How does a binder grip a site where greasy side chains lie among polar groups and exposed backbone? It must cover the former while giving the latter hydrogen-bond partners. Here a nanobody faces that problem on an N-acetyltransferase domain-containing protein from Paraburkholderia. All structures and binding effects are computed estimates that await experimental confirmation.

Target: MPIRKAVAADLTGIQNLLLANGLPAQDVSGALIEGFLVAEDARGTIVGSGGLEQLGSSVLLRSLAVTPELRGTGIARELVAQLECHARSLGRQEIWLLTATAERFFERVGYERVSRDEAPREVRLCRQFAALCPATAACMRKRLPPNPLPDADGRLESS

Starting nanobody: EVQLVESGGGLVQPGGSLRLSCAASGRTSSPSVMGWYRQAPGKGRELVAGITTIDGFTGYADSVKGRFTISRDNAKNTLYLQMNSLRPEDTAVYYCAFKRYGSYVALGPGYEYWGQGTLVTVSS

Co-folded model of the target and the binder:
């Protein structure tokens, strides 16, 4: 499945994917989806999504969903990997998320469960942390390795 | 935990209307998403419409936009689907579904609770 940056025309498809997965879609706007990636099938149907929300100097991973028929095919792992690459390119040193159902998946890709009190203020005050998620949702964080130093011409070092 | 009982299905002519209801009971007070799905013979189950319980945000499949309206009565804990301008391709079993929010991330089966379904037949 090709993964690409979301465009404005994807908004309804993303919202419907979220609703089809029982996820909140009410705060997913045209502006917010500028930080989203989508997985698209051969017919142009959005079958996966995930996004980064910038919260001051912090980054929240959110709205990660894959259509049920394509679960277990690696789409979610690839979306997360590409979102992490994007967060690194923006100079972010960590990614935050809350999850009630995917804690084991995120552990496998390097996230750790931490106390909600360790989250930065901007993350703790966002709607997900402050209002929507039950106390039982796991708060998770991944520290990102720093970007490789550019070489002499400004290109990223491979390896 | 949560039980969902659909009603209101039946036989209707093309161009007609039906209103489906889904009575929800059990632990339904927390922020949640509810939805209507349908499954036509020989096809997979597809989202028709969804609604969030906190803000009332709604979304619709393209095939039903402008014809169907999802709504919820909080006092009665009942989800509705008003179906207007019905077409033969709307023939399906319609299911109510419910999921409590856990996060903005879902990597499980999606909705936790499903009703038994109610048959809508649109016969030309």
């Amino acid at each position: 499945m090709p993964i690409r940056k979301a465009v404005a025309a994807d908004l309804t498809g993303i919202q419907n994917l979220l609703l089809a997965n029982g996820l909140p879609a009410q705060d997913v706007s045209g502006a917010l989806i500028e930080g989203f990636l989508v997985a698209e099938d051969a017919r142009g149907t959005i079958v996966g999504s995930g996004g980064l929300e910038q919260l001051g100097s912090s980054v929240l991973l959110r709205s990660l969903a894959v259509t049920p028929e394509l679960r277990g095919t690696g789409i979610a792992r690839e979306l997360v990997a590409q979102l992490e690459c994007h967060a690194r390119s923006l100079g972010r040193q960590e990614i935050w998320l809350l999850t009630a159902t995917a804690e084991r998946f995120f552990e496998r890709v390097g996230y750790e469960r931490v106390s909600r009190d360790e989250a930065p203020r901007e993350v703790r005050l966002c709607r997900q942390f402050a209002a929507l998620c039950p106390a039982t949702a796991a708060c998770m964080r991944k520290r990102l390795p720093p970007n490789p130093l550019p070489d002499a011409d400004g290109r990223l070092e491979s390896s | 935990e949560v039980q969902l009982v659909e009603s209101g299905g039946g036989l209707v002519q093309p161009g007609g209307s039906l209103r489906l209801s889904c009575a929800a009971s059990g632990r339904t007070s927390s922020p949640s998403v509810m939805g209507w799905y349908r499954q036509a013979p020989g096809k997979g189950r597809e989202l028709v419409a969804g609604i969030t319980t906190i803000d009332g945000f709604t979304g619709y499949a393209d095939s039903v936009k402008g014809r169907f309206t999802i709504s919820r009565d909080n006092a009665k804990n009942t989800l509705y689907l008003q179906m207007n301008s019905l077409r033969p391709e709307d023939t399906a079993v319609y299911y109510c579904a419910f999921k409590r929010y856990g996060s903005y991330v879902a990597l499980g089966p999606g909705y936790e609770y499903w009703g038994q379904g109610t048959l809508v037949t649109v016969s030309s």

Numbering is sequential along each chain, not by an antibody scheme. Substituted residues belong to the binder, and the residues they touch to the target. Each round is compared with the baseline, the best design so far.

## Round 1

Would Gly102 to Asp and Tyr111 to Phe strengthen the grip? In the CDR3 loop, Gly102 only grazes the target near Ala100, while Tyr111 rests on Ala20 and Gly22 and hydrogen-bonds to Leu19's backbone.

Yes, predicted binding strengthens, and this becomes the baseline. Asp102 packs against Ala100 and Thr101 and bonds backbone to backbone with Ala100. Phe111 keeps its packing without the hydrogen bond. The closer fit at 102 may help, but neither substitution is isolated.

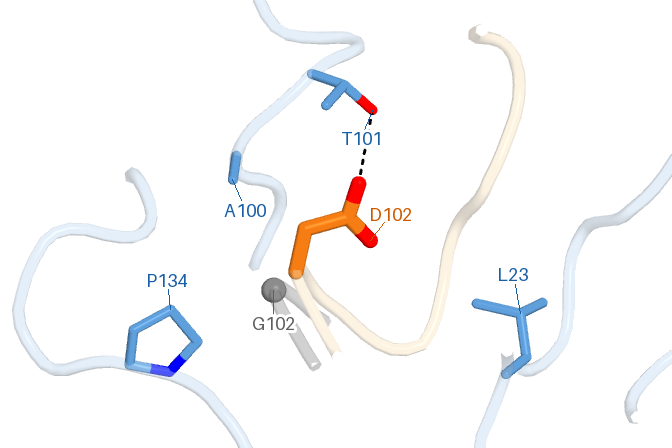
Gly102 to Asp near target Ala100 and Thr101, with the old side chain gray, the new orange and target residues blue. Here and below, any dashes link polar atoms that lie close in one sampled model; only those that persist from model to model count as bonds in the text.

## Round 2

How do Ser103 to Gly, Tyr104 to Ser and Val105 to Tyr affect recognition? Ser103 touches Thr99, and Val105 touches Leu64 and Phe106. Tyr104 contacts Pro24, Arg62, Gln128 and Leu132, hydrogen-bonds to Asp27, and pairs its backbone with Ser63 and Leu64.

Predicted recognition suffers. Gly103 makes only glancing contact, Ser104 keeps Arg62 and extends the backbone pairing to Leu98, and Tyr105 adds Ala102. Lost packing or extra bulk at 105 could be responsible.

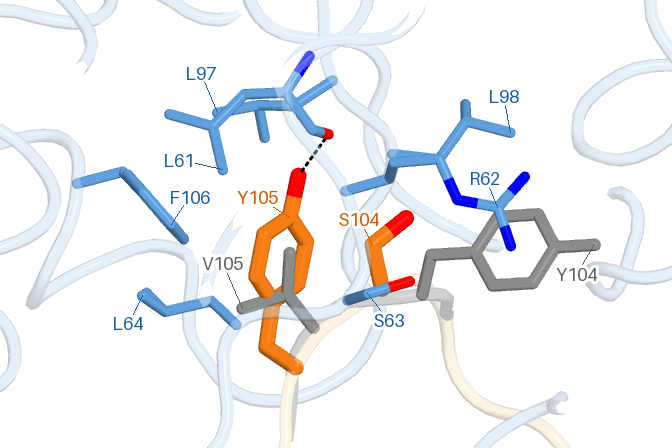
Tyr104 to Ser and Val105 to Tyr, with target Arg62, Ser63, Leu64 and Phe106.

## Round 3

Is binding gained or reduced with Thr52 to Ser and Gly108 to Phe? Thr52, in CDR2, leans on Gln26, and Gly108's backbone hydrogen-bonds to Arg71.

Greatly reduced, the model predicts. Ser52, lacking threonine's methyl, nearly loses Gln26. Phe108 keeps the backbone bond but finds no packing for its ring, and may strain a loop suited to glycine.

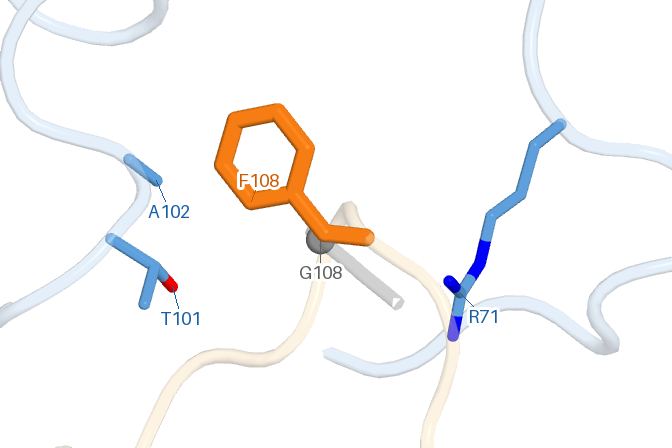
Gly108 to Phe, with target Arg71, Thr101 and Ala102.

## Round 4

Would Ser103 to Phe, Ala106 to Asp and Phe111 to Met tighten the grip? Ser103 meets Thr99, Ala106 touches Leu23 and pairs with Leu64's backbone, and Phe111 covers Ala20 and Gly22.

No, the predicted grip is far weaker. No reliable bound arrangement emerges, so contacts cannot explain it. Crowding at 103 or a charge beside the target's Leu23 is plausible.

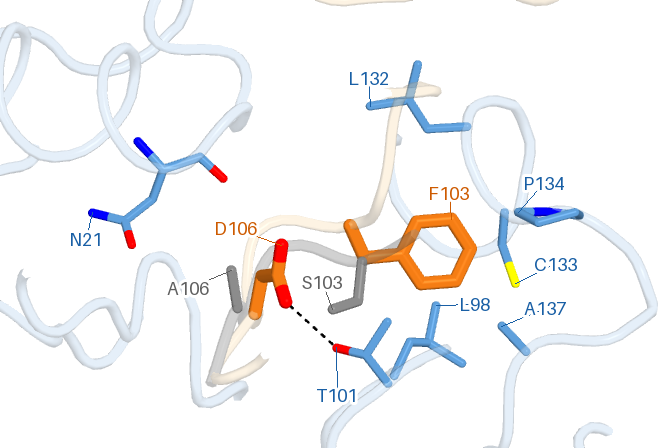
Ser103 to Phe and Ala106 to Asp, with target Asn21, Leu98 and Cys133.

## Round 5

What do Pro31 to Phe, Ser103 to Pro and Tyr104 to Phe do to recognition? Pro31, in CDR1, skims Ala131 and Leu132, Ser103 touches Thr99, and Tyr104's side chain bonds to Asp27.

Predicted recognition suffers badly, and the binder's placement becomes uncertain. Proline might distort the neighbouring backbone pairing, but that is conjecture.

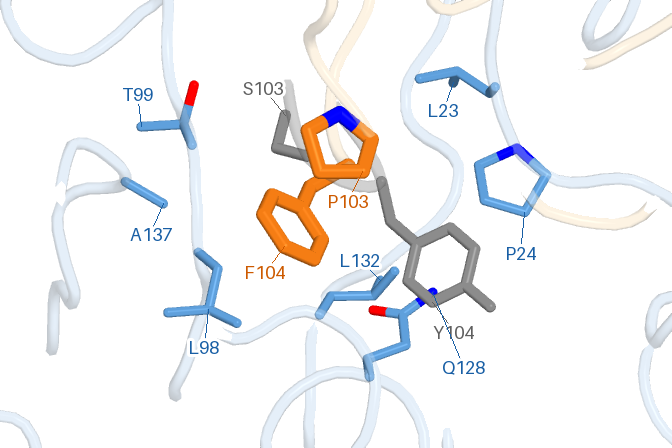
Tyr104 to Phe and Ser103 to Pro, with target Pro24, Thr99 and Leu132.

## Round 6

Is binding gained or reduced with Thr52 to Ser and Tyr104 to Gly? Thr52 contacts Gln26, while Tyr104 reaches from Pro24 to Leu132.

Predicted binding is sharply reduced. Ser52 again just brushes Gln26, Gly104 retains only backbone bonds to Ser63 and Leu64, and the binder's Asp102 leaves Ala100. Ser52 is shared with round 3, making it a suspect.

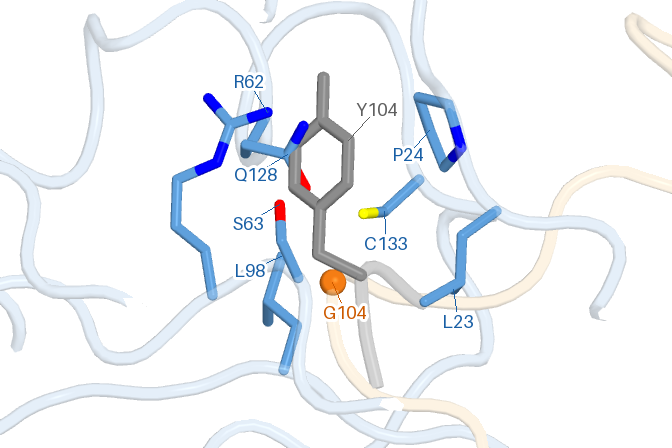
Tyr104 to Gly, with target Pro24, Arg62, Ser63 and Gln128.

## Round 7

Would Phe57 to Leu and Phe111 to Asp strengthen the hold? Phe57, in CDR2, spans Gln15, Leu19, Ala25 and Gln26, and Phe111 lies on Ala20 and Gly22.

No, the predicted hold weakens. Leu57 reaches only Ala25 and Gln26, and Asp111 has no lasting contact, although the binder's Lys99 gains a bond to Ala20's backbone. Leucine probably covers this broad patch less well than a ring.

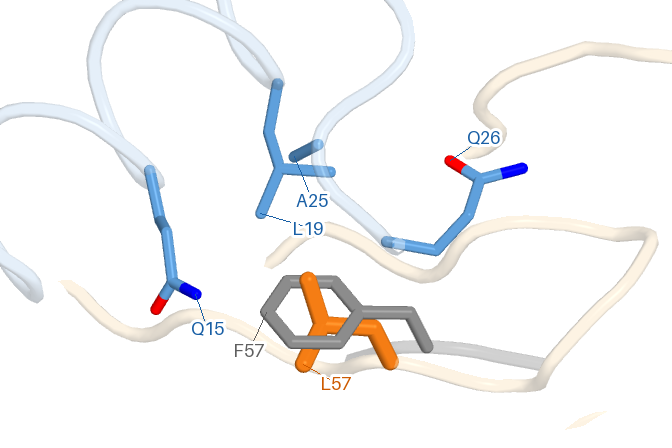
Phe57 to Leu, with target Gln15, Leu19, Ala25 and Gln26.

## Round 8

How does recognition respond to Ser103 to Thr and Leu107 to Met? Ser103 adjoins Thr99, and Leu107 nestles among Leu64, Ala76, Ala102 and Phe105.

It suffers in the prediction. Thr103 adds Leu98 and Cys133, and Met107 keeps leucine's partners. However, the binder's Asp55 loses a salt bridge with target Arg127, which may offset the added packing.

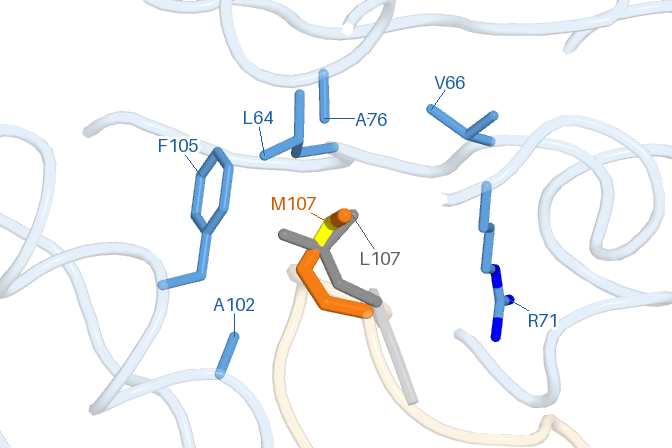
Leu107 to Met, with target Leu64, Ala76, Ala102 and Phe105.

## Round 9

Is binding gained or reduced with Tyr101 to Phe, Ser103 to Val and Pro109 to Leu? Tyr101 packs against Pro24 and Leu132 and hydrogen-bonds to Gln26. Ser103 touches Thr99, and Pro109 grazes Arg71.

Reduced, by prediction. Phe101 keeps the packing but loses the bond, Val103 trades Thr99 for Gln128 and Cys133, and Leu109 gains Thr101 and a backbone bond to Arg71. Removing the hydroxyls may cost more than these contacts repay.

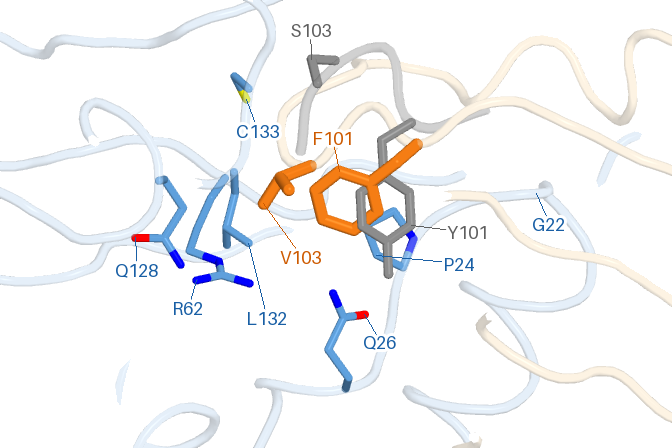
Ser103 to Val and Tyr101 to Phe, with target Pro24, Gln26, Gln128 and Cys133.

## Round 10

Would Ser29 to Phe, Asp102 to Gly and Phe111 to Tyr improve the grip? Ser29, in CDR1, has no stable partner, Asp102 sits against Ala100 and Thr101, and Phe111 against Ala20 and Gly22.

No, the modelled grip weakens. Phe29 finds no partner either, Tyr111 regains Leu19's backbone, and Gly102 keeps its backbone bond but loses its packing. The binder's Asp55 also loses its salt bridge. Undoing round 1 likely contributes.

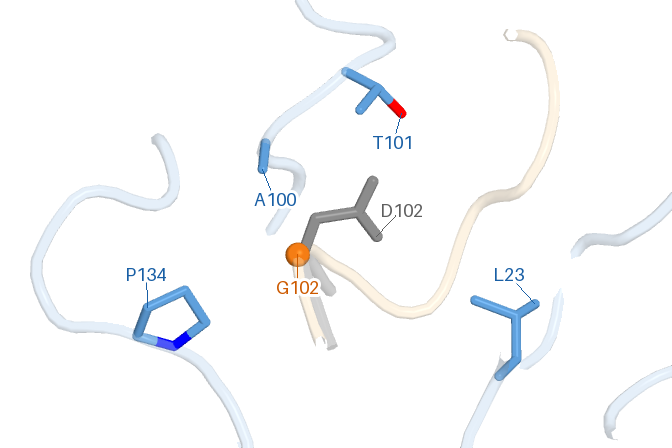
Asp102 to Gly, with target Ala100 and Thr101.

## Round 11

What is the effect on recognition of Phe57 to Leu with Ser103 to Thr? Phe57 covers the patch around Leu19, and Ser103 contacts Thr99.

Predicted recognition falls steeply. Thr103 adds Ala100 and a bond to Leu98's backbone, while Leu57 again loses Leu19. Both substitutions have accompanied earlier setbacks, so either may be responsible.

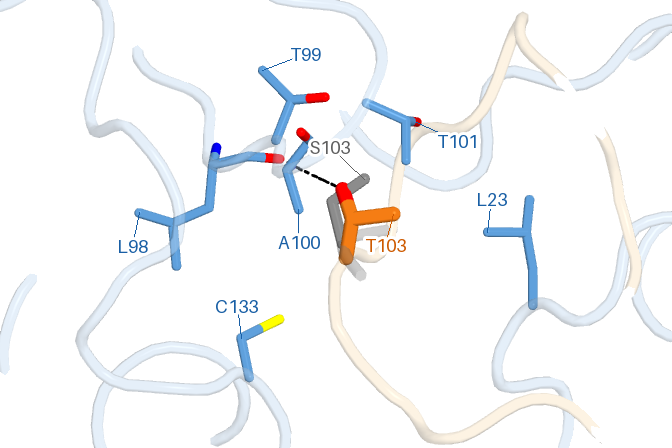
Ser103 to Thr, with target Leu98, Thr99 and Ala100.

## Round 12

Is binding gained or reduced with Val33 to Thr, Tyr104 to Gly and Phe111 to Asp? Val33, in CDR1, touches Gly22 and Leu23, Tyr104 contacts Pro24, Asp27 and their surroundings, and Phe111 covers Ala20 and Gly22.

Gained, by a large predicted margin, making this the new baseline. Thr33 shifts to Leu19, and Gly104 pairs its backbone with Leu98 as well as Ser63 and Leu64. Asp111 has no steady partner, but the binder's Lys99 bonds to Ala20's backbone. Shedding both rings may let the loop settle differently. Yet Gly104 and Asp111 each appeared in poorer designs, so context matters and no single substitution earns the credit.

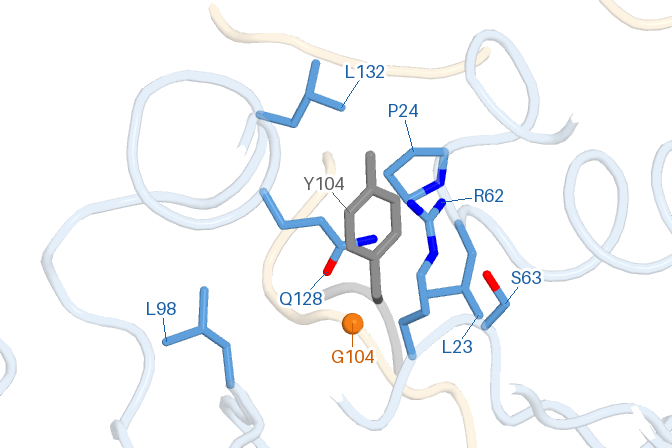
Tyr104 to Gly, with target Arg62, Ser63 and Leu98.

## Round 13

Would Thr52 to Ser and Ser103 to Leu strengthen the grip? Thr52 rests on Gln26, and Ser103 now touches Thr99 and Ala100.

No, the predicted grip weakens greatly. Leu103 adds Leu98, Leu132 and Ala137, but Ser52 leaves Gln26. The binder also loses Tyr101's bond to Gln26 and Asp55's salt bridge, suggesting that these polar contacts outweigh extra packing.

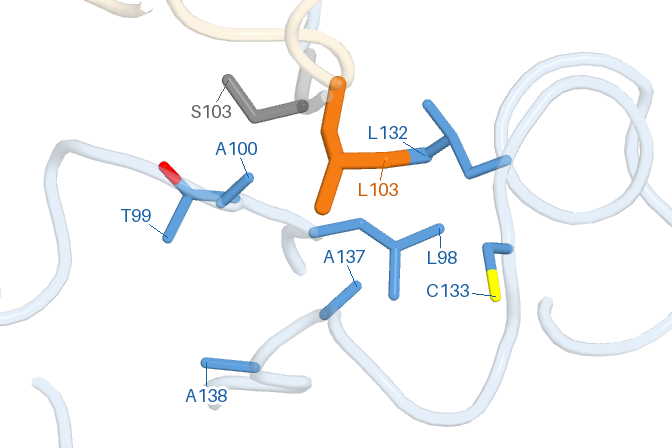
Ser103 to Leu, with target Leu98, Thr99, Leu132 and Ala137.

## Round 14

How is recognition affected by Gly59 to Leu, Tyr101 to Leu and Val105 to Leu? Gly59, in CDR2, skims Asn16 and Leu19. Tyr101 covers Gly22, Leu23, Pro24 and Leu132 and bonds to Gln26, while Val105 meets Leu64 and Phe106.

It suffers severely in the model, which yields no trustworthy complex. Losing the tyrosine or crowding the other positions could explain this, though no contacts confirm it.

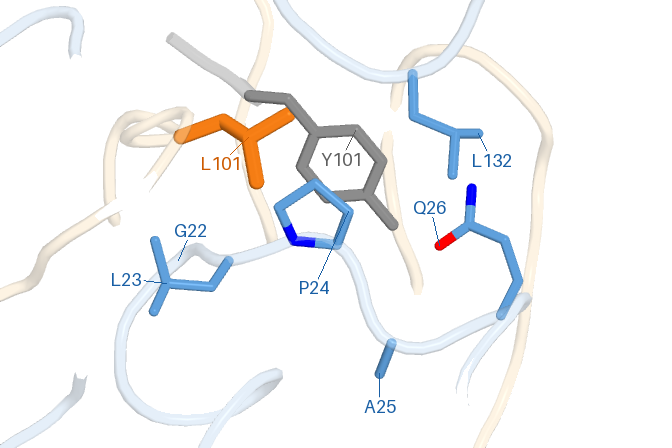
Tyr101 to Leu, with target Gly22, Pro24, Gln26 and Leu132.

## Round 15

Is binding gained or reduced with Asp102 to His and Val105 to Ala? Asp102 touches Ala100, and Val105 touches Leu64 and Phe106.

Neither: predicted binding is about the same, and the baseline stays. His102 moves to Thr101. Ala105 keeps valine's partners and adds backbone bonds to Leu98 and Thr99, while the binder's Gly104 and Gly108 lose bonds to Leu64 and Arg71. The exchanges apparently balance.

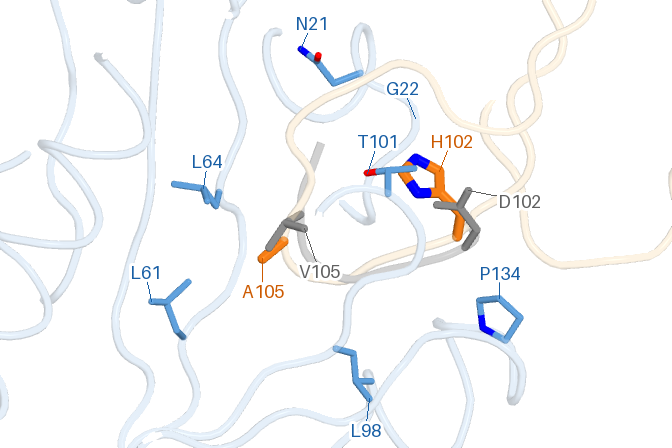
Val105 to Ala and Asp102 to His, with target Leu64, Leu98 and Thr101.

## What the target wants

The best design comes from round 12 and carries Val33 to Thr, Gly102 to Asp, Tyr104 to Gly and Tyr111 to Asp. It is predicted to bind far better than the start, with a confidently modelled interface.

Final nanobody: EVQLVESGGGLVQPGGSLRLSCAASGRTSSPSTMGWYRQAPGKGRELVAGITTIDGFTGYADSVKGRFTISRDNAKNTLYLQMNSLRPEDTAVYYCAFKRYDSGVALGPGDEYWGQGTLVTVSS

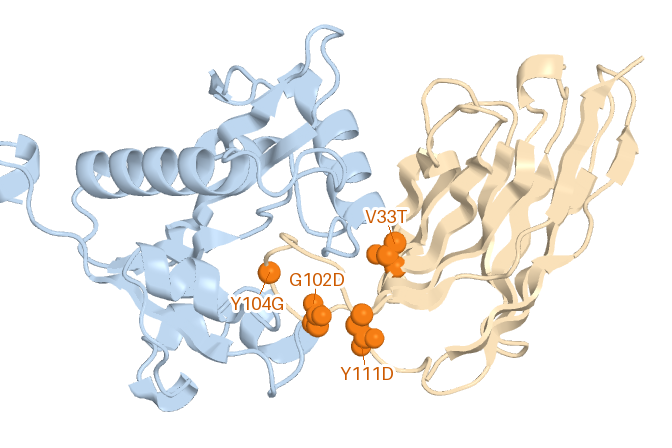
The final complex, with the target pale blue, the binder pale orange and side chains that differ from the start as orange spheres.

The predictions favor a compact CDR3 whose backbone, at Gly104, Ala106 and Gly108, bonds to target Ser63, Leu64, Leu98 and Arg71. They favor a small nonpolar side chain at binder 105 and leucine at 107, both against target Leu64 and nearby phenylalanines. Binder 102 appears to accept Asp or, alongside Ala105, His. Rings at 104 and 111 are dispensable in combination with Thr33.

Around target Leu19 and Gln26, the favored binder residues are aromatic Phe57, Thr52 with its methyl, and Tyr101 with its ring and hydroxyl, while Asp55 supplies a charge for target Arg127.

Since substitutions always come in groups, the cautions are inferences. The predictions favor not trimming binder 52 or 57, not adding charge at 106 or bulk at 105 or 108, and keeping Ser103, whose replacements all accompany poorer designs even when they touch more of the target.